Fitting a minibinder to a viral DUF559 domain

The site on this viral DUF559 domain-containing protein poses a problem of mixed chemistry. Leucine, valine and alanine on neighboring helices form an oily patch, bordered by asparagine, glutamine and lysine. A binder has to cover the hydrocarbon while leaving those polar groups with water or a suitable partner.

The target sequence: MAAKLSNVGQALQLLGFSYVTEHKFHPVRHWRFDYALPQLGIAIEYEGLYSKKSRHTSIKGFREDCRKYNEAALLGWVVIRVTNDMLKSGEVLDYLKKIQNVE

The starting binder, a miniprotein of 91 residues: MPVTYDQMEDRTMALVRGVSGDPNHEFTRDQVLDIFARALRVSPSSFESIFDRFFEMVKDEKTNKISAKDLQDIFENEKLMILIIIDRANQ

All structures and binding outcomes here are computed, not measured. The binder faces the site mainly with helices 3 and 5. Each trial mutates the parent sequence, meaning the best design so far, and is compared with it.

Trial 1. L83N is predicted to make the binder hold the target more loosely. The binder's Leu83, on helix 5, only grazes the target's Ser89, Gly90 and Leu93, yet with asparagine there the complex can no longer be modelled reliably. Asparagine is polar and a poor helix former, so it may unsettle helix 5, though there are no new contacts to check that against. The mutation is dropped.

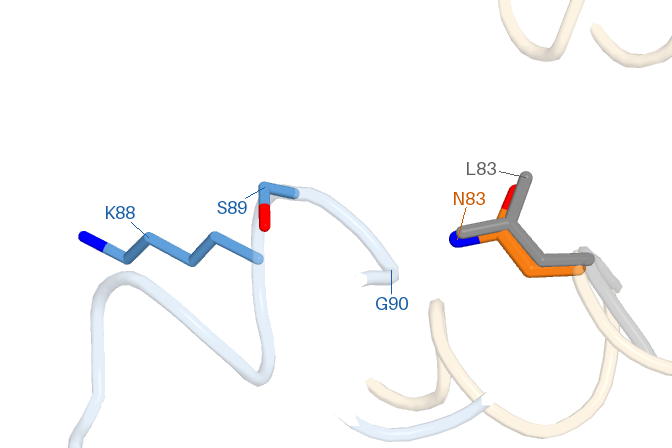
L83N near the target's Lys88, Ser89 and Gly90, with the old side chain gray, the new one orange and target residues blue, as in all the close-ups. Dashes in these pictures mark polar contacts in a single prediction; the description keeps to bonds found in a majority of the models.

Trial 2. For F54M, predicted binding is down. Phe54, on the binder's helix 3, makes only glancing contact with the target's Leu14, and the methionine variant finds no trustworthy placement. So light a contact hardly explains the loss. Perhaps the rigid ring supports the binder's own fold better than a flexible chain does. Phe54 stays.

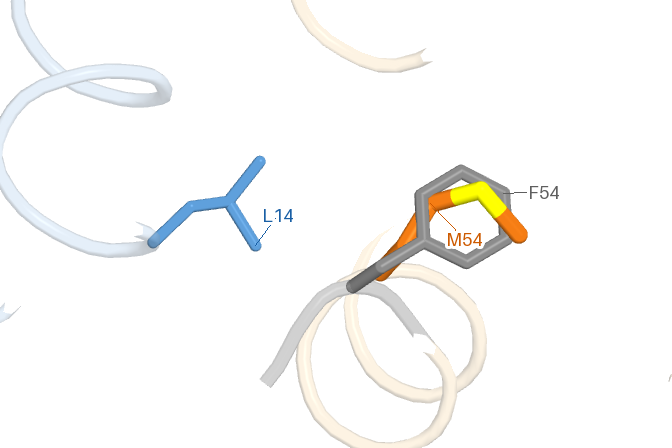
F54M beside the target's Leu14.

Trial 3. K79H comes out strongly favorable in the prediction. At the start of the binder's helix 5, Lys79 merely brushes the target's Lys88, whereas His79 rests against it and makes a backbone hydrogen bond to the target's Asn7. The binder's Asn77 and Leu80 also gain backbone hydrogen bonds to Asn7, and Leu80 reaches the target's Val8. A plausible reading is that replacing a positive charge with a mostly neutral ring eases repulsion from Lys88 and lets the whole segment settle closer. This variant becomes the parent sequence.

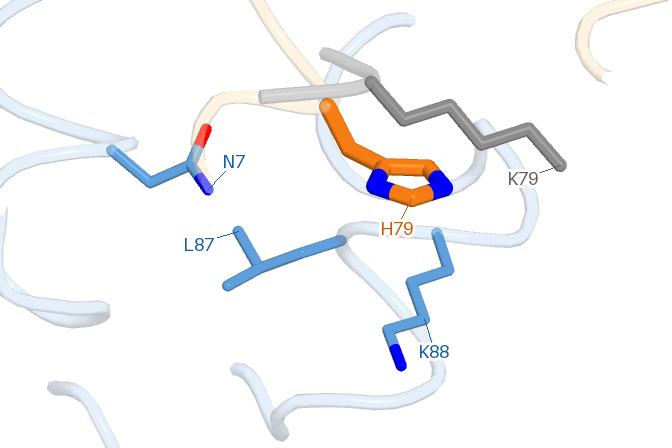
K79H with the target's Asn7, Leu87 and Lys88.

Trial 4. With E78D and I84L together, computed binding strength is far lower than for the parent sequence. In the loop before helix 5, the binder's Glu78 lies against the target's Ala2, while the shorter Asp78 contacts and hydrogen-bonds to Gln10. On helix 5, Leu84 meets the same target residues as Ile84: Ala11, Leu14, Leu15 and Leu93. However, the binder's His79 and Leu80 lose their backbone bonds to Asn7, and its Asp87 leaves Leu93. The helix seems to sit differently, but either mutation could be responsible, and neither is kept.

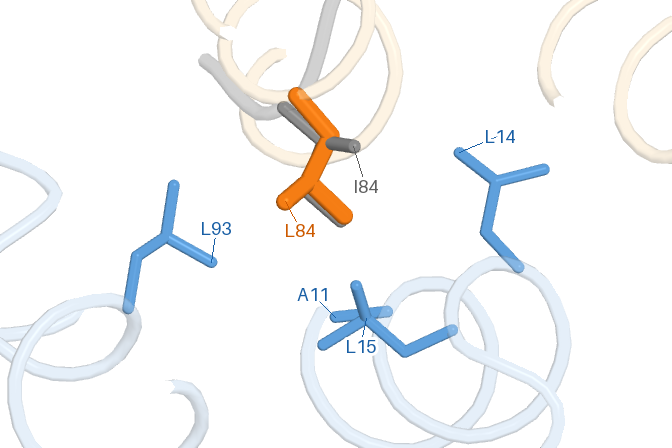
I84L among the target's Ala11, Leu14, Leu15 and Leu93.

Trial 5. For the M57S variant, predicted binding deteriorates sharply. Met57 extends from the binder's helix 3 across the target's Gln10, Gln13 and Leu14, while serine scarcely reaches Gln10. The binder also loses the contacts of Ile84 with Leu14 and Leu80 with Val8, along with the His79 backbone bond to Asn7. Glutamines have hydrocarbon stems beneath their polar tips, and methionine's length probably lets it cover these together with the leucine. Met57 stays.

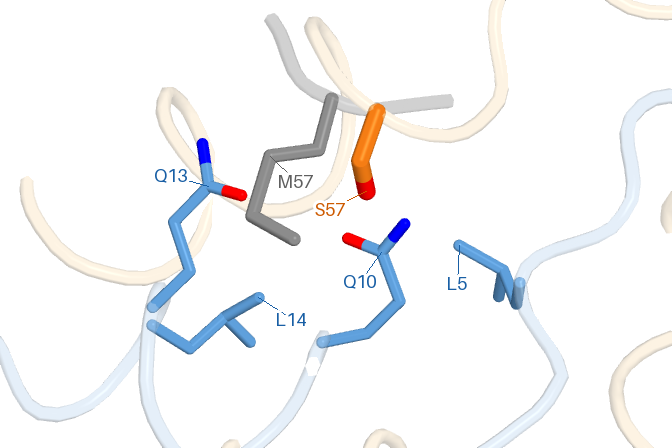
M57S facing the target's Leu5, Gln10, Gln13 and Leu14.

Trial 6. R53L seems to hurt binding in the model. Arg53, on the binder's helix 3, lies against the target's Leu14 and hydrogen-bonds to the backbone of Gln13 and Leu14. Leucine cannot make those bonds and has only a faint contact with Leu14, and the binder's His79 loses its backbone bond to Asn7. The target's helix ends here, and its exposed carbonyls likely suit a positive, hydrogen-donating tip better than plain hydrocarbon. The parent sequence is unchanged.

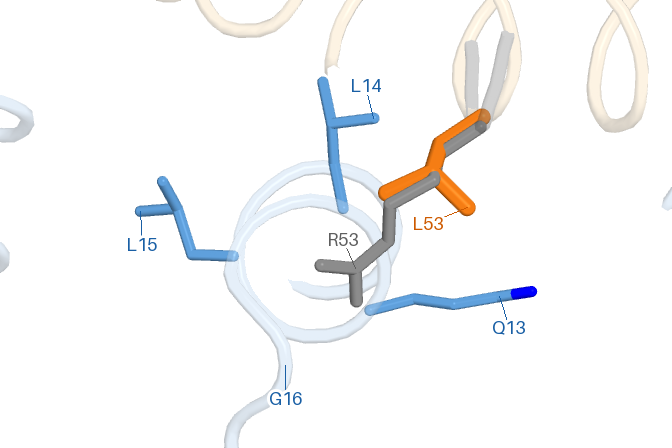
R53L beside the target's Gln13, Leu14, Leu15 and Gly16.

Trial 7. The N77Y variant is predicted to bind about as well as the parent sequence. Position 77, on the binder's helix 4, makes a backbone hydrogen bond to the target's Asn7 with either residue, which may be why such a different side chain is tolerated. The binder's His79 loses its bond to Asn7 and its Leu80 loses touch with Val8 and Leu87, so these contacts can evidently come and go without deciding the outcome. The mutation is not adopted.

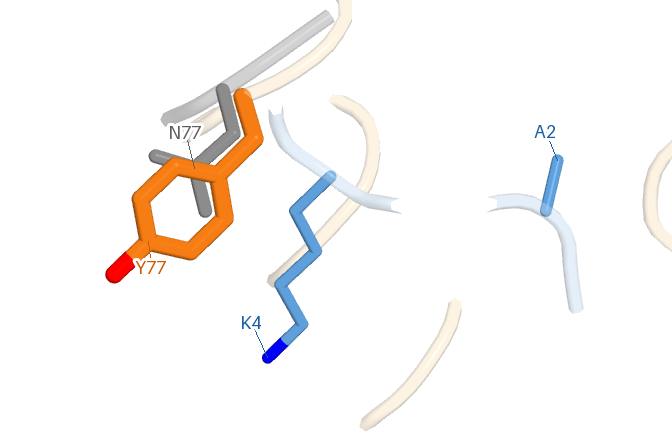
N77Y near the target's Ala2 and Lys4.

Trial 8. With R53A, modelled binding is down. Alanine on the binder's helix 3 gives up arginine's hydrogen bonds to the backbone of the target's Gln13 and Leu14, and hardly reaches Leu14 at all. The binder's Leu80 also slips off Val8 and Leu87. Both a small and a large nonpolar residue fall short at position 53, which suggests that what is missing is the long, charged side chain. Arg53 is retained.

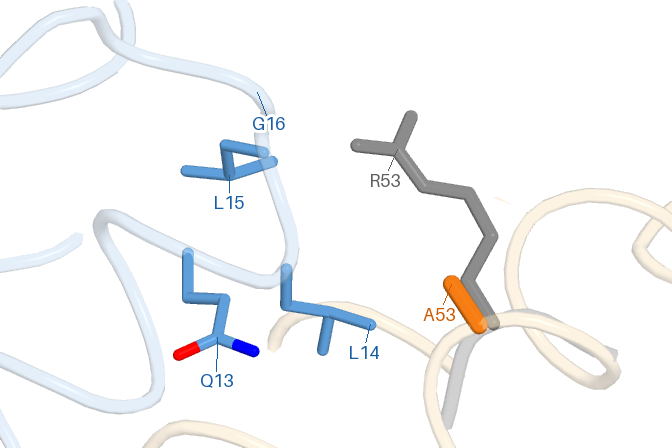
R53A beside the target's Gln13, Leu14, Leu15 and Gly16.

Trial 9. The pairing of F54D and D87E is computed to be strongly unfavorable. In the parent sequence, Phe54 on helix 3 skims the target's Leu14, while Asp87 on helix 5 contacts the target's Leu93 and forms a salt bridge with Lys97. The variant yields no dependable arrangement of the complex. Putting a charge in place of an aromatic ring looks the harsher change, especially as methionine also fares poorly there, but the longer glutamate could misplace the salt bridge too. Both mutations are discarded.

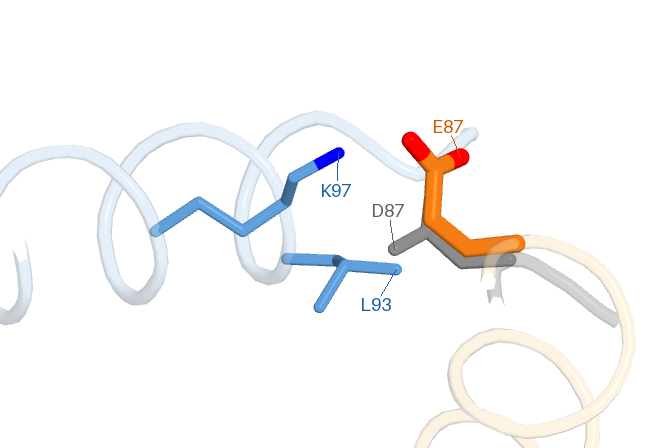
D87E near the target's Leu93 and Lys97, with the variant laid onto the parent's pose.

Trial 10. Predicted binding strength for L80I is lower than for the parent sequence. From the binder's helix 5, Leu80 reaches the target's Asn7, Val8, Ala11, Leu87, Val92 and Leu93, while isoleucine touches only Asn7 and Ala11. The backbone bonds from positions 79 and 80 to Asn7 also go. The binder's Glu78 gains a salt bridge to Lys4 and a hydrogen bond and contact with Gln10, but these do not compensate. Isoleucine branches right beside the backbone, which probably keeps its bulk out of the hydrophobic hollow. Leu80 stays.

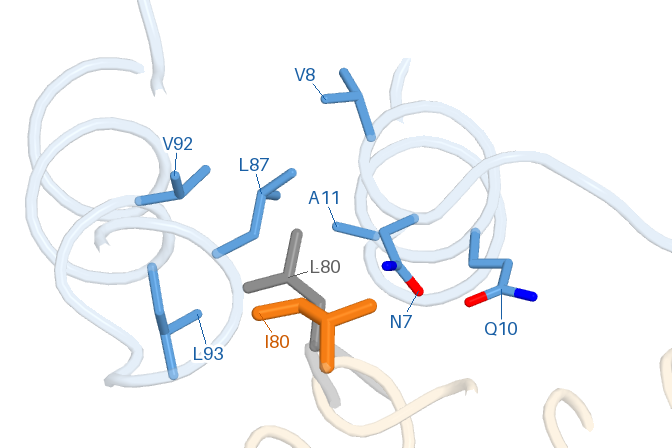
L80I among the target's Asn7, Val8, Gln10, Ala11, Leu87, Val92 and Leu93.

Trial 11. With R53K and L80M together, predicted binding improves. On the binder's helix 3, Lys53 keeps the positive charge but loses arginine's hydrogen bonds and only brushes the target's Leu14. On helix 5, Met80 keeps the backbone bond to Asn7 and all of leucine's partners except Val8. The contacts do not explain the gain, and neither mutation can be credited alone. Flexible methionine may fit the hollow more comfortably, while lysine's charge may be enough at the target's helix end. Both enter the parent sequence.

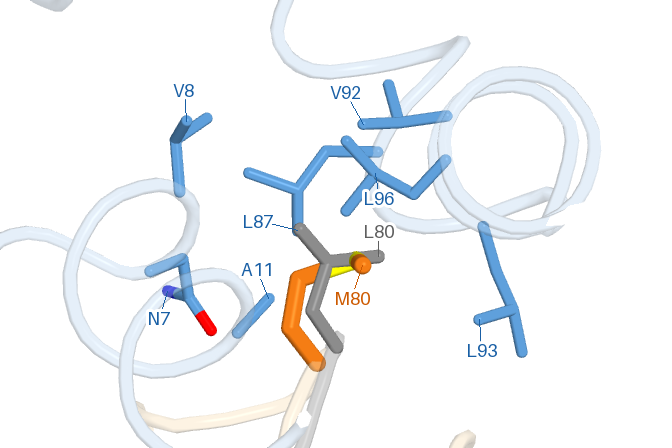
L80M among the target's Asn7, Val8, Ala11, Leu87, Val92, Leu93 and Leu96.

Trial 12. E78S seems to help binding in the prediction. In the current parent sequence, the binder's loop residue Glu78 hydrogen-bonds to the target's Gln10, and serine does the same, so the contacts offer no clear reason. A small, neutral side chain may make that bond at less cost in lost flexibility and displaced water. Ser78 is carried forward.

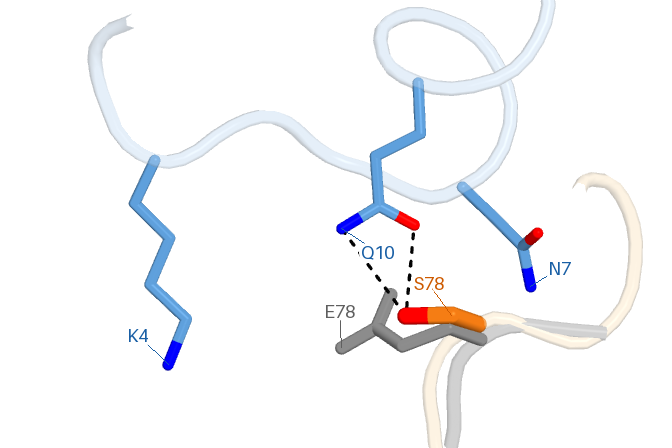
E78S with the target's Lys4, Asn7 and Gln10.

Trial 13. Combining L83N and I84R is expected to loosen binding greatly. On the binder's helix 5, Leu83 skirts the target's Leu87, Lys88, Gly90 and Leu93, while Ile84 nestles among Ala11, Leu14, Leu15 and Leu93. With both replaced, the model settles on no credible complex. Arginine would push a charge into the middle of the oily patch, but L83N is harmful by itself in trial 1, so the blame cannot be divided. Neither mutation is kept.

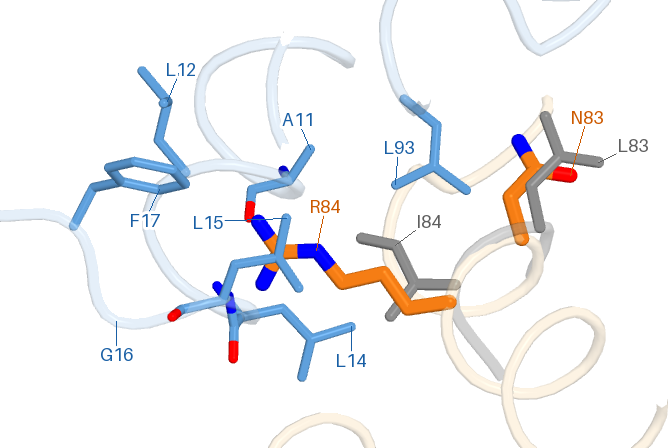
I84R and L83N near the target's Ala11, Leu14, Leu15 and Leu93, with the variant laid onto the parent's pose.

Trial 14. For L83F, computed binding is essentially flat. Where Leu83 on the binder's helix 5 makes only light contact, phenylalanine lies against the target's Lys88, Ser89 and Gly90. The binder's Met57 also gains a backbone-to-backbone hydrogen bond with the target's Ala2. Position 83 appears to accept either large hydrophobic residue, with little reward for covering more of this polar rim. Leu83 remains.

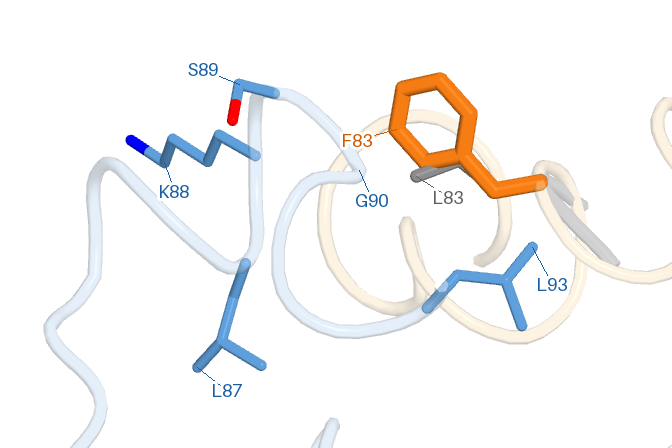
L83F beside the target's Leu87, Lys88, Ser89, Gly90 and Leu93.

Trial 15. M80V is unfavorable in the model. Valine on the binder's helix 5 keeps the backbone bond to the target's Asn7 and the contacts with Asn7 and Ala11, but falls short of Leu87, Val92 and Leu93. The binder's Phe54 also comes away from Leu14, and its Asp87 loses close contact with Lys97. Like isoleucine, valine branches at its first side-chain carbon, and the shared result suggests that this position needs reach. Met80 stays.

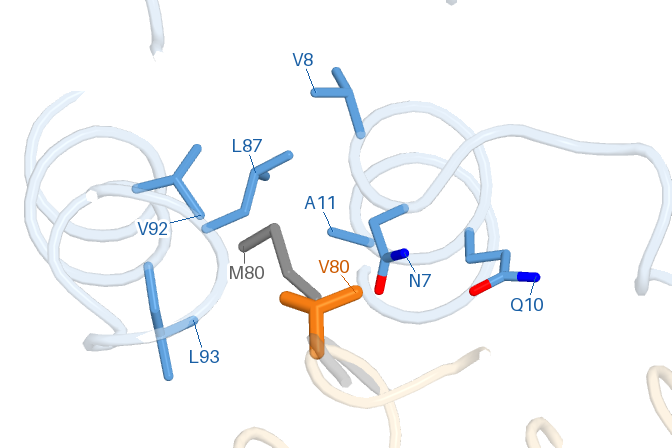
M80V among the target's Asn7, Val8, Gln10, Ala11, Leu87, Val92 and Leu93.

Trial 16. Predicted binding strength for S46T is about level with the parent sequence. Position 46 lies in a binder loop, and neither serine nor threonine keeps any lasting contact with the target. An extra methyl group away from the interface presumably has little to act on. The mutation is not adopted.

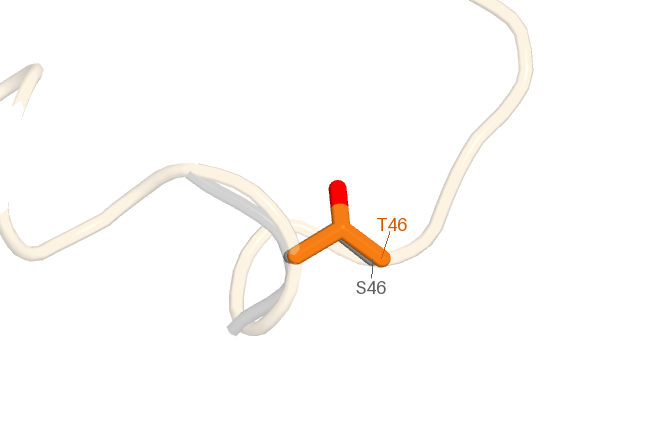
S46T, with no target residue close enough to be drawn.

The best design overall comes from trial 12 and carries R53K, E78S, K79H and L80M. It is predicted to bind far better than the starting binder, and its interface is modelled with confidence.

Its sequence: MPVTYDQMEDRTMALVRGVSGDPNHEFTRDQVLDIFARALRVSPSSFESIFDKFFEMVKDEKTNKISAKDLQDIFENSHMMILIIIDRANQ

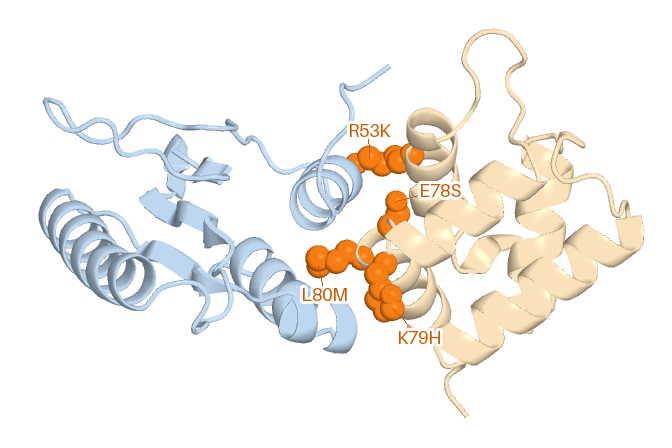
The whole final complex, with the target pale blue, the binder pale orange and the side chains that differ from the start as orange spheres.

The predictions favor a hydrophobic center built on the binder's helix 5. Position 80 does best with methionine or leucine, able to reach the target's Leu87, Val92 and Leu93. Ile84 covers Ala11, Leu14, Leu15 and Leu93, although it is never varied alone. The binder's Ile50, Phe54, Met57 and Met81 surround the target's Leu14, with the aromatic ring at 54 and the long side chain at 57 both worth keeping.

At the rim, the predictions favor histidine over lysine at binder position 79, facing the target's Lys88, with the nearby binder backbone bonding to Asn7. They also favor serine at 78 for Gln10 and a long, positive residue at 53. The binder's Asp87 pairs with the target's Lys97 in both the starting and final designs.

The changes they count against are isoleucine or valine at 80, serine at 57, nonpolar residues at 53, replacing Phe54, and asparagine at 83, where a large hydrophobic residue fares better. Charges in the oily center are also suspect, though that evidence comes only from double mutations.